# Side-chain replacements in a nanobody directed at a PilZ domain-containing protein

The target is a PilZ domain-containing protein from Sphingomonas.

Target sequence: MDGFSGDAKGAPNSSPSDQRAHERNPALLMAMLQLEDDDEGPQQVRIRNLSERGLMAEPGYPVSVGTVAVLDLPGVGAVQGKVAWSAEGRIGIALDDSIDPAAVQAAGDS

Starting nanobody, numbered sequentially along the chain: DVQLVESGGGLVQPGGSLRLSCAASESDFSSVFMAWYRQGPGEQRELVAVIMDSGFTFYADSVKGRFTISRDNAKNMVYLLMSNLRPEDTAVYYCNRVSDNPWGQGTQVTVSS

Folding the sequences together gives this model.
Amino acid sequence: MDGFSGDAKGAPNSSPSDQRAHERNPALLMAMLQLEDDDEGPQQVRIRNLSERGLMAEPGYPVSVGTVAVLDLPGVGAVQGKVAWSAEGRIGIALDDSIDPAAVQAAGDS
Amino acid sequence: DVQLVESGGGLVQPGGSLRLSCAASESDFSSVFMAWYRQGPGEQRELVAVIMDSGFTFYADSVKGRFTISRDNAKNMVYLLMSNLRPEDTAVYYCNRVSDNPWGQGTQVTVSS
């Protein structure tokens, strides 16, 4: 299940091509996720989108709103936030501190 | 007043369209996520659509392809454009900044012939 509509940026209608809305490798952005109340250890999850202050990840199961989450983002390191919403195997995490999204390295980047 | 205010609901025939509006304060609008939820008769409130501060969106499977969430930063507004409405879309629709629990009155959408 894929929730993005191809116009996620709210940008003007005149994109140079279709690539802007889909990023070349959005499905390859992976991070290690640890949830505060989860008996499971850190797990690798797909990151669907991120900004300076938040991200959407796919753990594949419901997570309670308010759960503290720690992610190890390649290129940035450990970041902490709280689950803001959970639906259909996806969660949104509001980060405690801002990050530079451009510093995060997707899986398969050199 | 700092409450989120939903509007735009009404009675519409199956297959019709409506645009819901959510007036938010500047502090609410700066949230990482803004979302629409709905609650049908006797049902629990369910998430319908989310928009991130990046502009990225998520839709529940039940509305994907029919509903569009958007935001207008200049007006501090969040919208839900609903197309091809079905009777099962009948619900009170709520806007919220997902990390905060206060709910407004919502706006009633009724899809009936």

None of these binders has been made or tested, and every structure and binding effect is a prediction.

## 1. V98P

The V98P mutant is compared with the starting design, the initial baseline, and its predicted binding is better. In the binder's CDR3, valine rests against target A84 alone, whereas proline reaches both A84 and W85. Its ring offers a nonpolar surface to the tryptophan and restricts the loop backbone, and either effect could explain the gain. V98P enters the baseline.

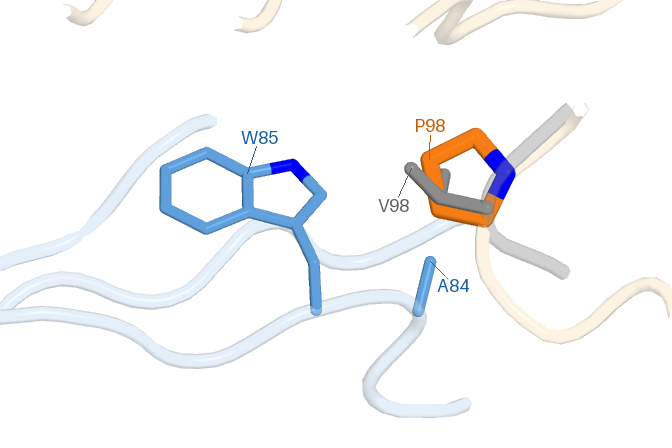
V98P beside target A84 and W85, with the old side chain in gray, the new one in orange and target residues in blue. These views use one predicted model apiece and draw its polar contacts as dashes; only those that persist from model to model count as bonds in the text.

## 2. F56K

Relative to the baseline, F56K is predicted to disfavor complex formation strongly. The CDR2 phenylalanine lies against target R48, N49 and M56, but with lysine no reliable binding arrangement emerges. Exchanging a flat ring for a flexible, positively charged chain probably sacrifices packing, and may add repulsion from R48. F56 stays.

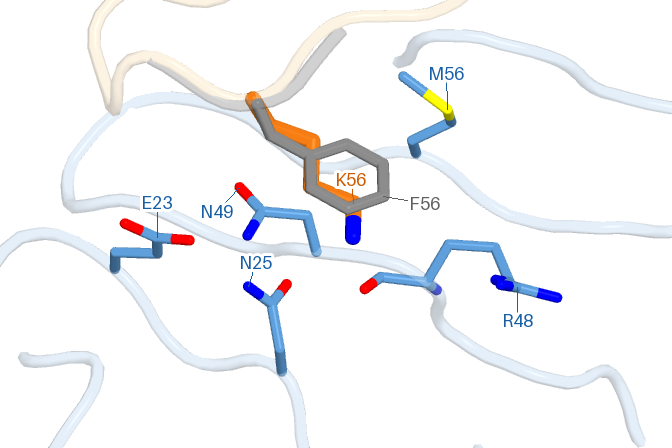
F56K with target R48, N49 and M56.

## 3. D53S and P98V

The mutant carrying D53S and P98V behaves in the model as a severely compromised binder. Binder D53, in CDR2, makes a hydrogen bond to target S51 and a salt bridge to R53, while the shorter, neutral serine keeps no consistent contact. The nanobody also docks differently, with its restored V98 meeting target V68 and Q80 instead of A84 and W85. Both replacements may contribute, and neither is kept.

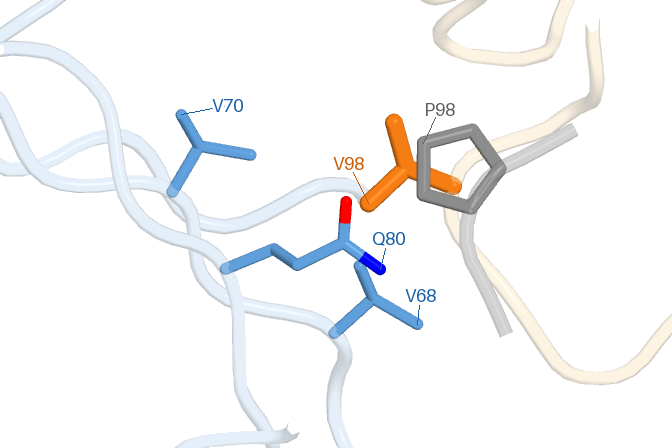
P98V with target V68, V70 and Q80.

## 4. F29D and S99P

With F29D and S99P, the binder's predicted hold on the target is tighter. In CDR1, F29 has no stable partner, but D29 forms a hydrogen bond through its backbone to target R53. In CDR3, S99 only grazes target V65 and A84, whereas proline settles against A84. A second consecutive proline may stiffen the loop beside this nonpolar patch, although the paired change leaves the credit undivided. Both replacements join V98P in the baseline.

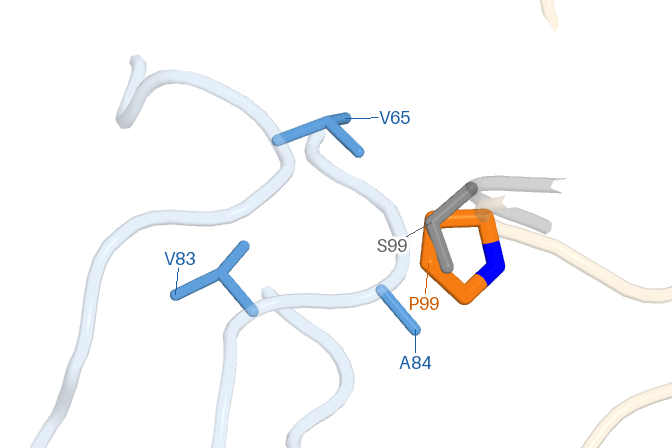
S99P with target V65, V83 and A84.

## 5. D29V and F58N

When the D29V and F58N mutant is set against the baseline, its predicted binding is about equivalent. V29 loses the backbone bond to target R53. In CDR2, F58 spans target M56, W85, A87, E88 and R90; asparagine gives up A87 and E88 but adds a hydrogen bond to R90.

That arginine also gains a hydrogen bond from the backbone of binder Y59 and a salt bridge with binder D61, while binder V32 leaves target A94. New polar interactions plausibly offset the lost contacts. The baseline is unchanged.

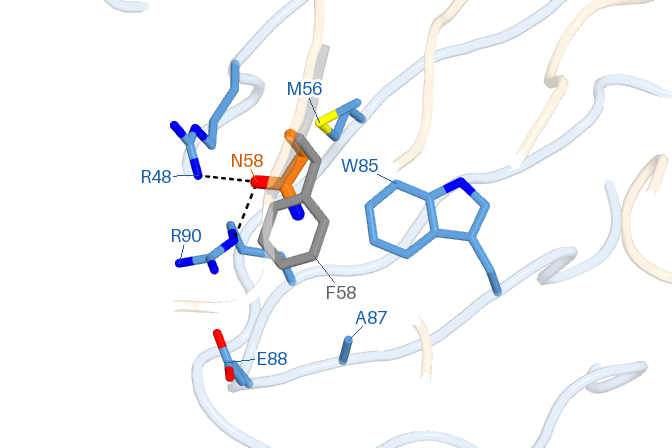
F58N with target M56, W85, A87, E88 and R90.

## 6. F33L and F58I

Together, F33L and F58I appear to disfavor the modelled complex heavily. F33, in CDR1, sits against target A84, W85, G92, I93 and A94, and binder F58 also meets W85. With both rings gone, the nanobody cannot be placed with confidence. Branched aliphatic side chains remain hydrophobic but may be too small or wrongly shaped for these strand surfaces. The two effects cannot be separated, and both phenylalanines stay.

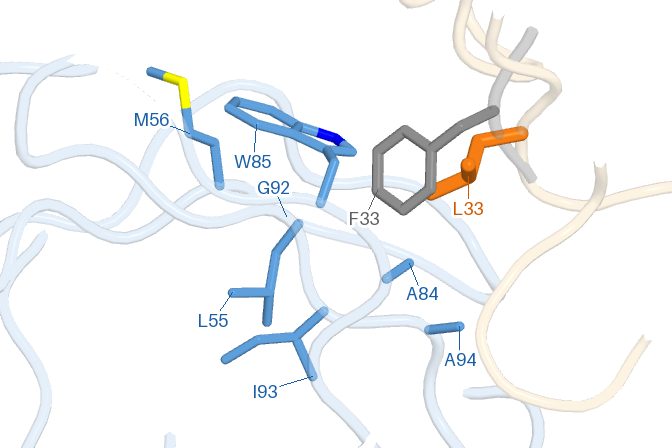
F33L with target A84, W85, G92, I93 and A94.

## 7. F33I

The F33I mutant is predicted to be a greatly weakened binder. This single replacement is enough to leave the complex without a dependable model. Isoleucine branches close to the backbone and probably cannot cover the patch formed by target A84, W85 and G92 to A94 as a phenyl ring does. Hydrophobicity alone seems insufficient, and F33 is retained.

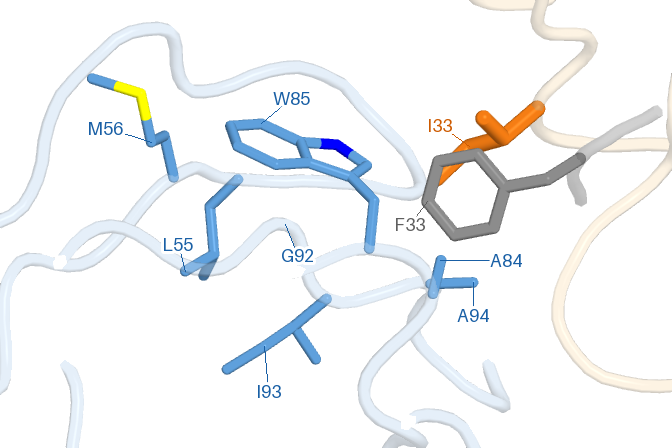
F33I with target A84, W85, G92, I93 and A94.

## 8. D29F and D53S

After the replacements D29F and D53S, the expected hold on the target is far looser. In the baseline, binder D29 bonds to target R53, and binder D53 now bonds only to neighboring S51. The mutant yields no trustworthy docking. Since the earlier baselines accommodate F29, the loss of D53 is the stronger suspect, perhaps aggravated by disturbing both attachments to one target loop. Neither replacement is adopted.

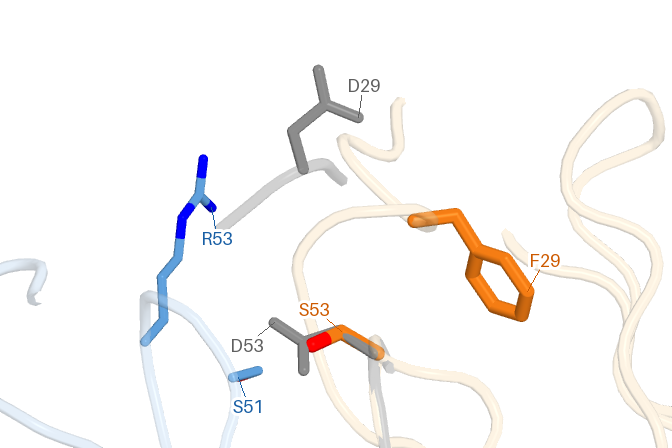
D29F and D53S with target S51 and R53.

## 9. D29Y

Compared with the baseline, the D29Y mutant has essentially the same predicted binding. Tyrosine makes no lasting contact, and the backbone bond to target R53 disappears. That bond therefore seems dispensable, and a bulky ring is tolerated here. This hints that S99P matters more in the fourth mutant, though it is never examined alone. D29 remains.

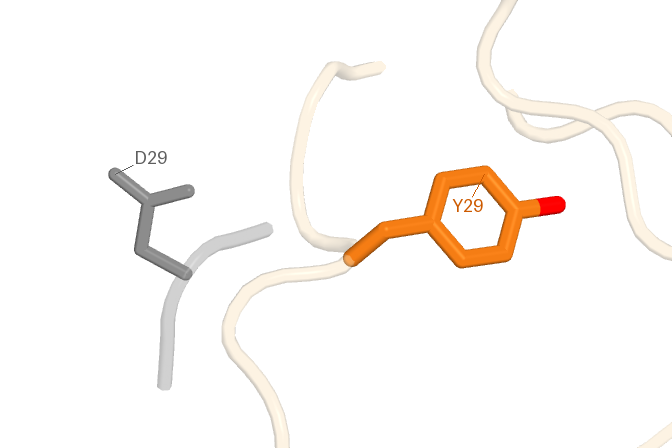
D29Y, with no target residue near enough to be drawn.

## 10. M52I and F56Y

The combination of M52I and F56Y seems to leave predicted complex formation unaffected. In CDR2, the long, flexible M52 contacts target N49, L50, L55 and M56, while isoleucine meets S51 and G54 instead. Y56 preserves the contact with target N49, the only one F56 makes in this baseline, consistent with a preference for a ring there.

The nanobody shifts: its S54 reaches target S51, its T57 backbone bonds to N49, and its F58 leaves E88. These exchanges apparently balance, and the baseline stands.

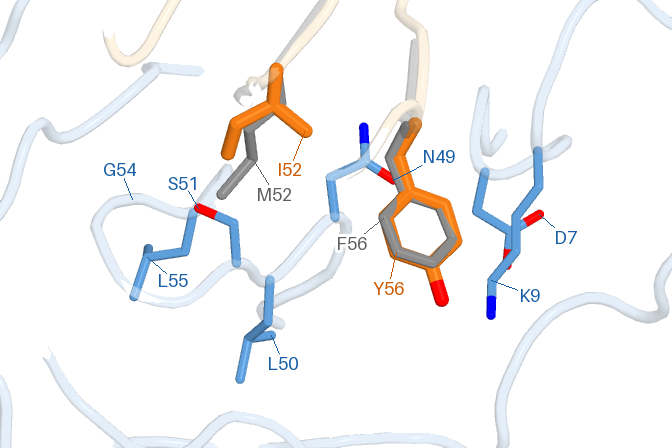
M52I and F56Y with target N49, L50, S51, G54 and L55.

## 11. T57S

In the model, mutant T57S behaves as a binder equivalent to the baseline. The CDR2 threonine only brushes target M56, and serine has no persistent contact. The deleted methyl group probably contributes little at this peripheral position. T57 is kept.

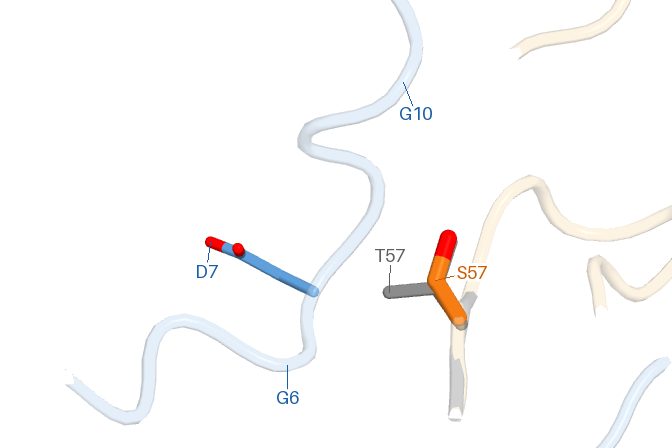
T57S with target G6, D7 and G10.

## 12. V50I

With V50I, the computed hold is neither tighter nor looser. Both side chains at this CDR2 position lean on target W85. There is apparently room for one more carbon, but it finds no new partner. The baseline keeps valine.

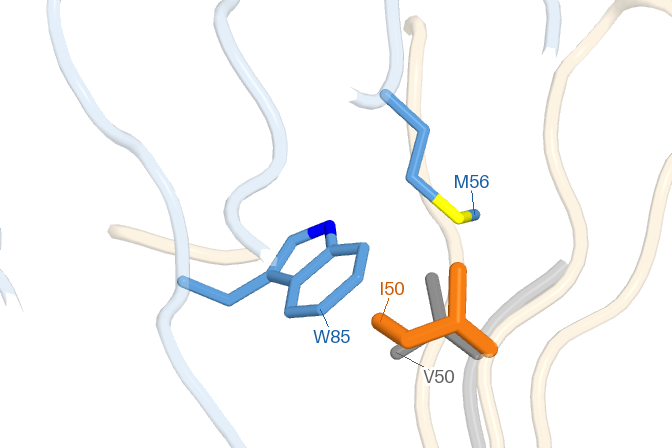
V50I with target M56 and W85.

## 13. D53S

The single D53S mutant is assessed against the baseline, and its predicted binding is worse. Aspartate's hydrogen bond to target S51 dwindles to a marginal contact, and adjacent binder M52 loses target L50 and M56. The carboxylate may help seat this part of CDR2 in a way that the short serine cannot. The replacement is thus unfavorable by itself, though less damaging than either pair containing it. D53 stays.

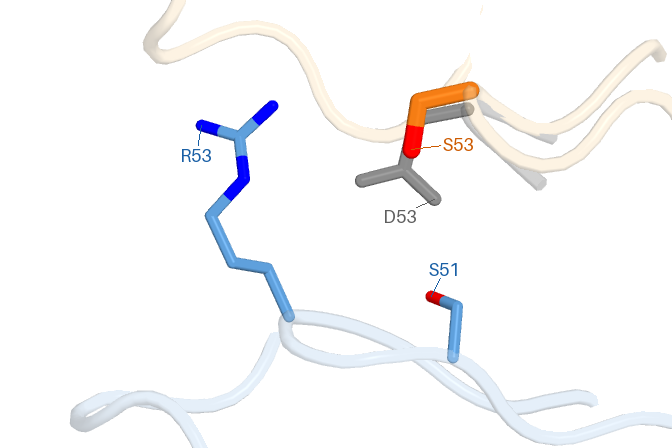
D53S with target S51 and R53.

## 14. F33Y and D53Y

Relative to the baseline, F33Y with D53Y is expected to disfavor complex formation. Y33 retains the phenylalanine's contacts and adds hydrogen bonds to the backbone of target L55 and I93. Y53 preserves the bond to target S51, lies against S51 and R53, and bonds to the backbone of E52 and R53.

Binder M52, however, loses target L50, L55 and M56. The larger side chains may displace it, and burying hydroxyl groups costs their interactions with water. The added hydrogen bonds bring no net benefit, and neither tyrosine is carried forward.

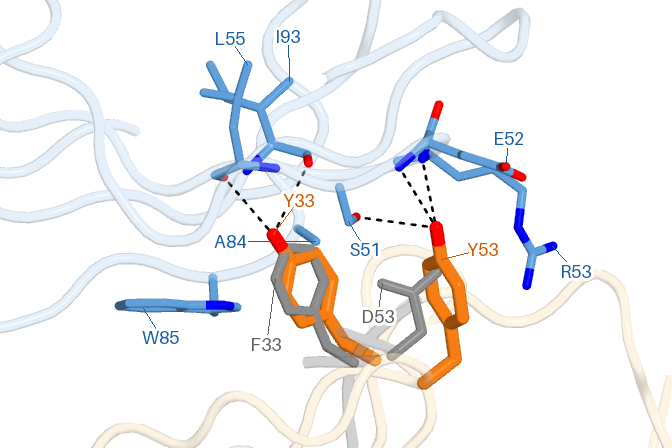
F33Y and D53Y with target S51, E52, R53, L55, W85 and I93.

## 15. V50A and M52L

The mutant combining V50A and M52L is modelled as a badly compromised binder. A50 still touches target W85, while L52 trades methionine's partners for target S51 and G54. Binder P98 loses W85, binder F58 loses E88, and binder K64 approaches the like-charged target R90.

I52 makes the same trade in the tenth mutant without an overall penalty. Thinner packing around W85 is therefore a plausible cause, although V50A is not isolated. Both replacements are discarded.

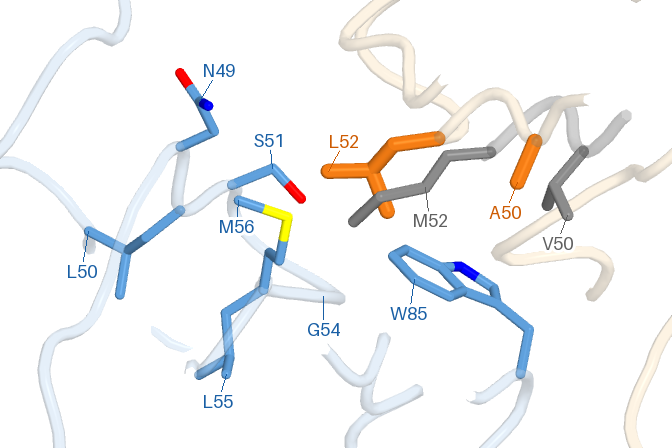
V50A and M52L with target N49, L50, S51, G54, L55, M56 and W85.

## 16. T57W and F58L

Introducing T57W and F58L makes the predicted hold looser. The tryptophan gains only a glancing contact with target D7. Leucine keeps target M56, W85 and R90 but loses A87 and E88, and as the nanobody shifts, its framework D61 no longer rests against E88. Unlike N58, leucine cannot compensate by hydrogen bonding to R90, although the bulk of W57 may also be responsible. The baseline is retained.

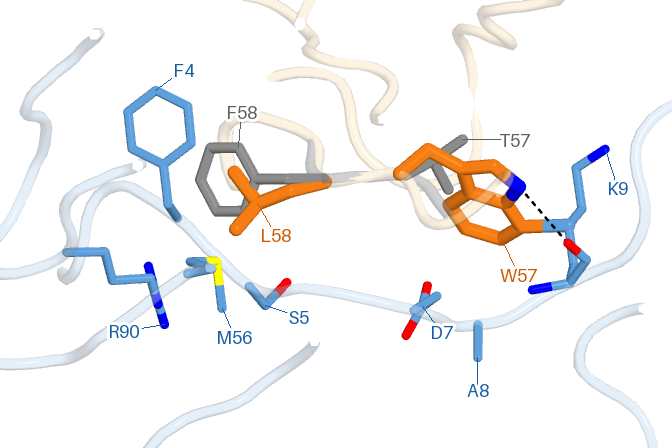
T57W and F58L with target D7, M56 and R90.

## 17. S54N and Y59L

Against the baseline, the S54N and Y59L mutant shows comparable predicted binding. In CDR2, S54 only skims target N49 and S51. The longer asparagine contacts S51 and hydrogen bonds to N49 and the L50 backbone, but binder M52 loses target N49 and M56, which may cancel the gain. Binder position 59 stays marginal to target E88 with either side chain. Neither replacement is kept.

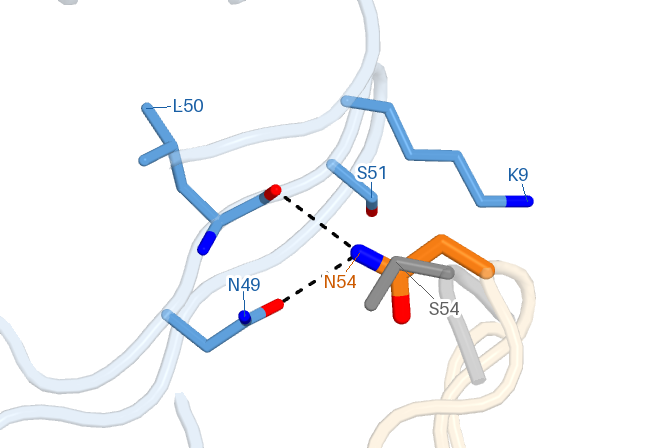
S54N with target N49, L50 and S51.

## The final design and the target's preferences

The best design carries F29D, V98P and S99P. It has a confidently modelled interface and is predicted to bind far better than the starting nanobody.

Final sequence: DVQLVESGGGLVQPGGSLRLSCAASESDDSSVFMAWYRQGPGEQRELVAVIMDSGFTFYADSVKGRFTISRDNAKNMVYLLMSNLRPEDTAVYYCNRPPDNPWGQGTQVTVSS

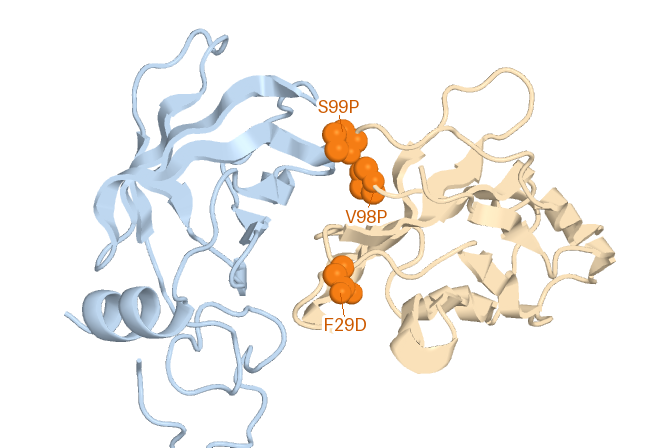
The final complex, with the target in pale blue, the binder in pale orange and the side chains that differ from the start as orange spheres.

The predictions favor close nonpolar packing around target A84 and W85. Binder position 33 does best with phenylalanine, position 50 accepts valine or isoleucine, and CDR3 suits proline at 98 and probably 99. Binder V32 and framework L47 also contribute contacts, but are never varied. Binder F58 extends the packing toward target R90, and asparagine is a possible substitute, apparently because it can bond to that arginine.

Along target N49 to M56, the models favor aspartate at binder position 53 and an aromatic ring at 56. Methionine serves at 52, with isoleucine tolerated alongside Y56. Binder position 29 is permissive, and 54, 57 and 59 accept the modest replacements examined.

The predictions argue against an aliphatic residue at binder position 33, lysine at 56 and serine at 53. From paired replacements, they also caution against alanine at 50 and aliphatic residues at 58. Extra hydrogen bonds appear to offer no advantage when existing packing is lost in exchange.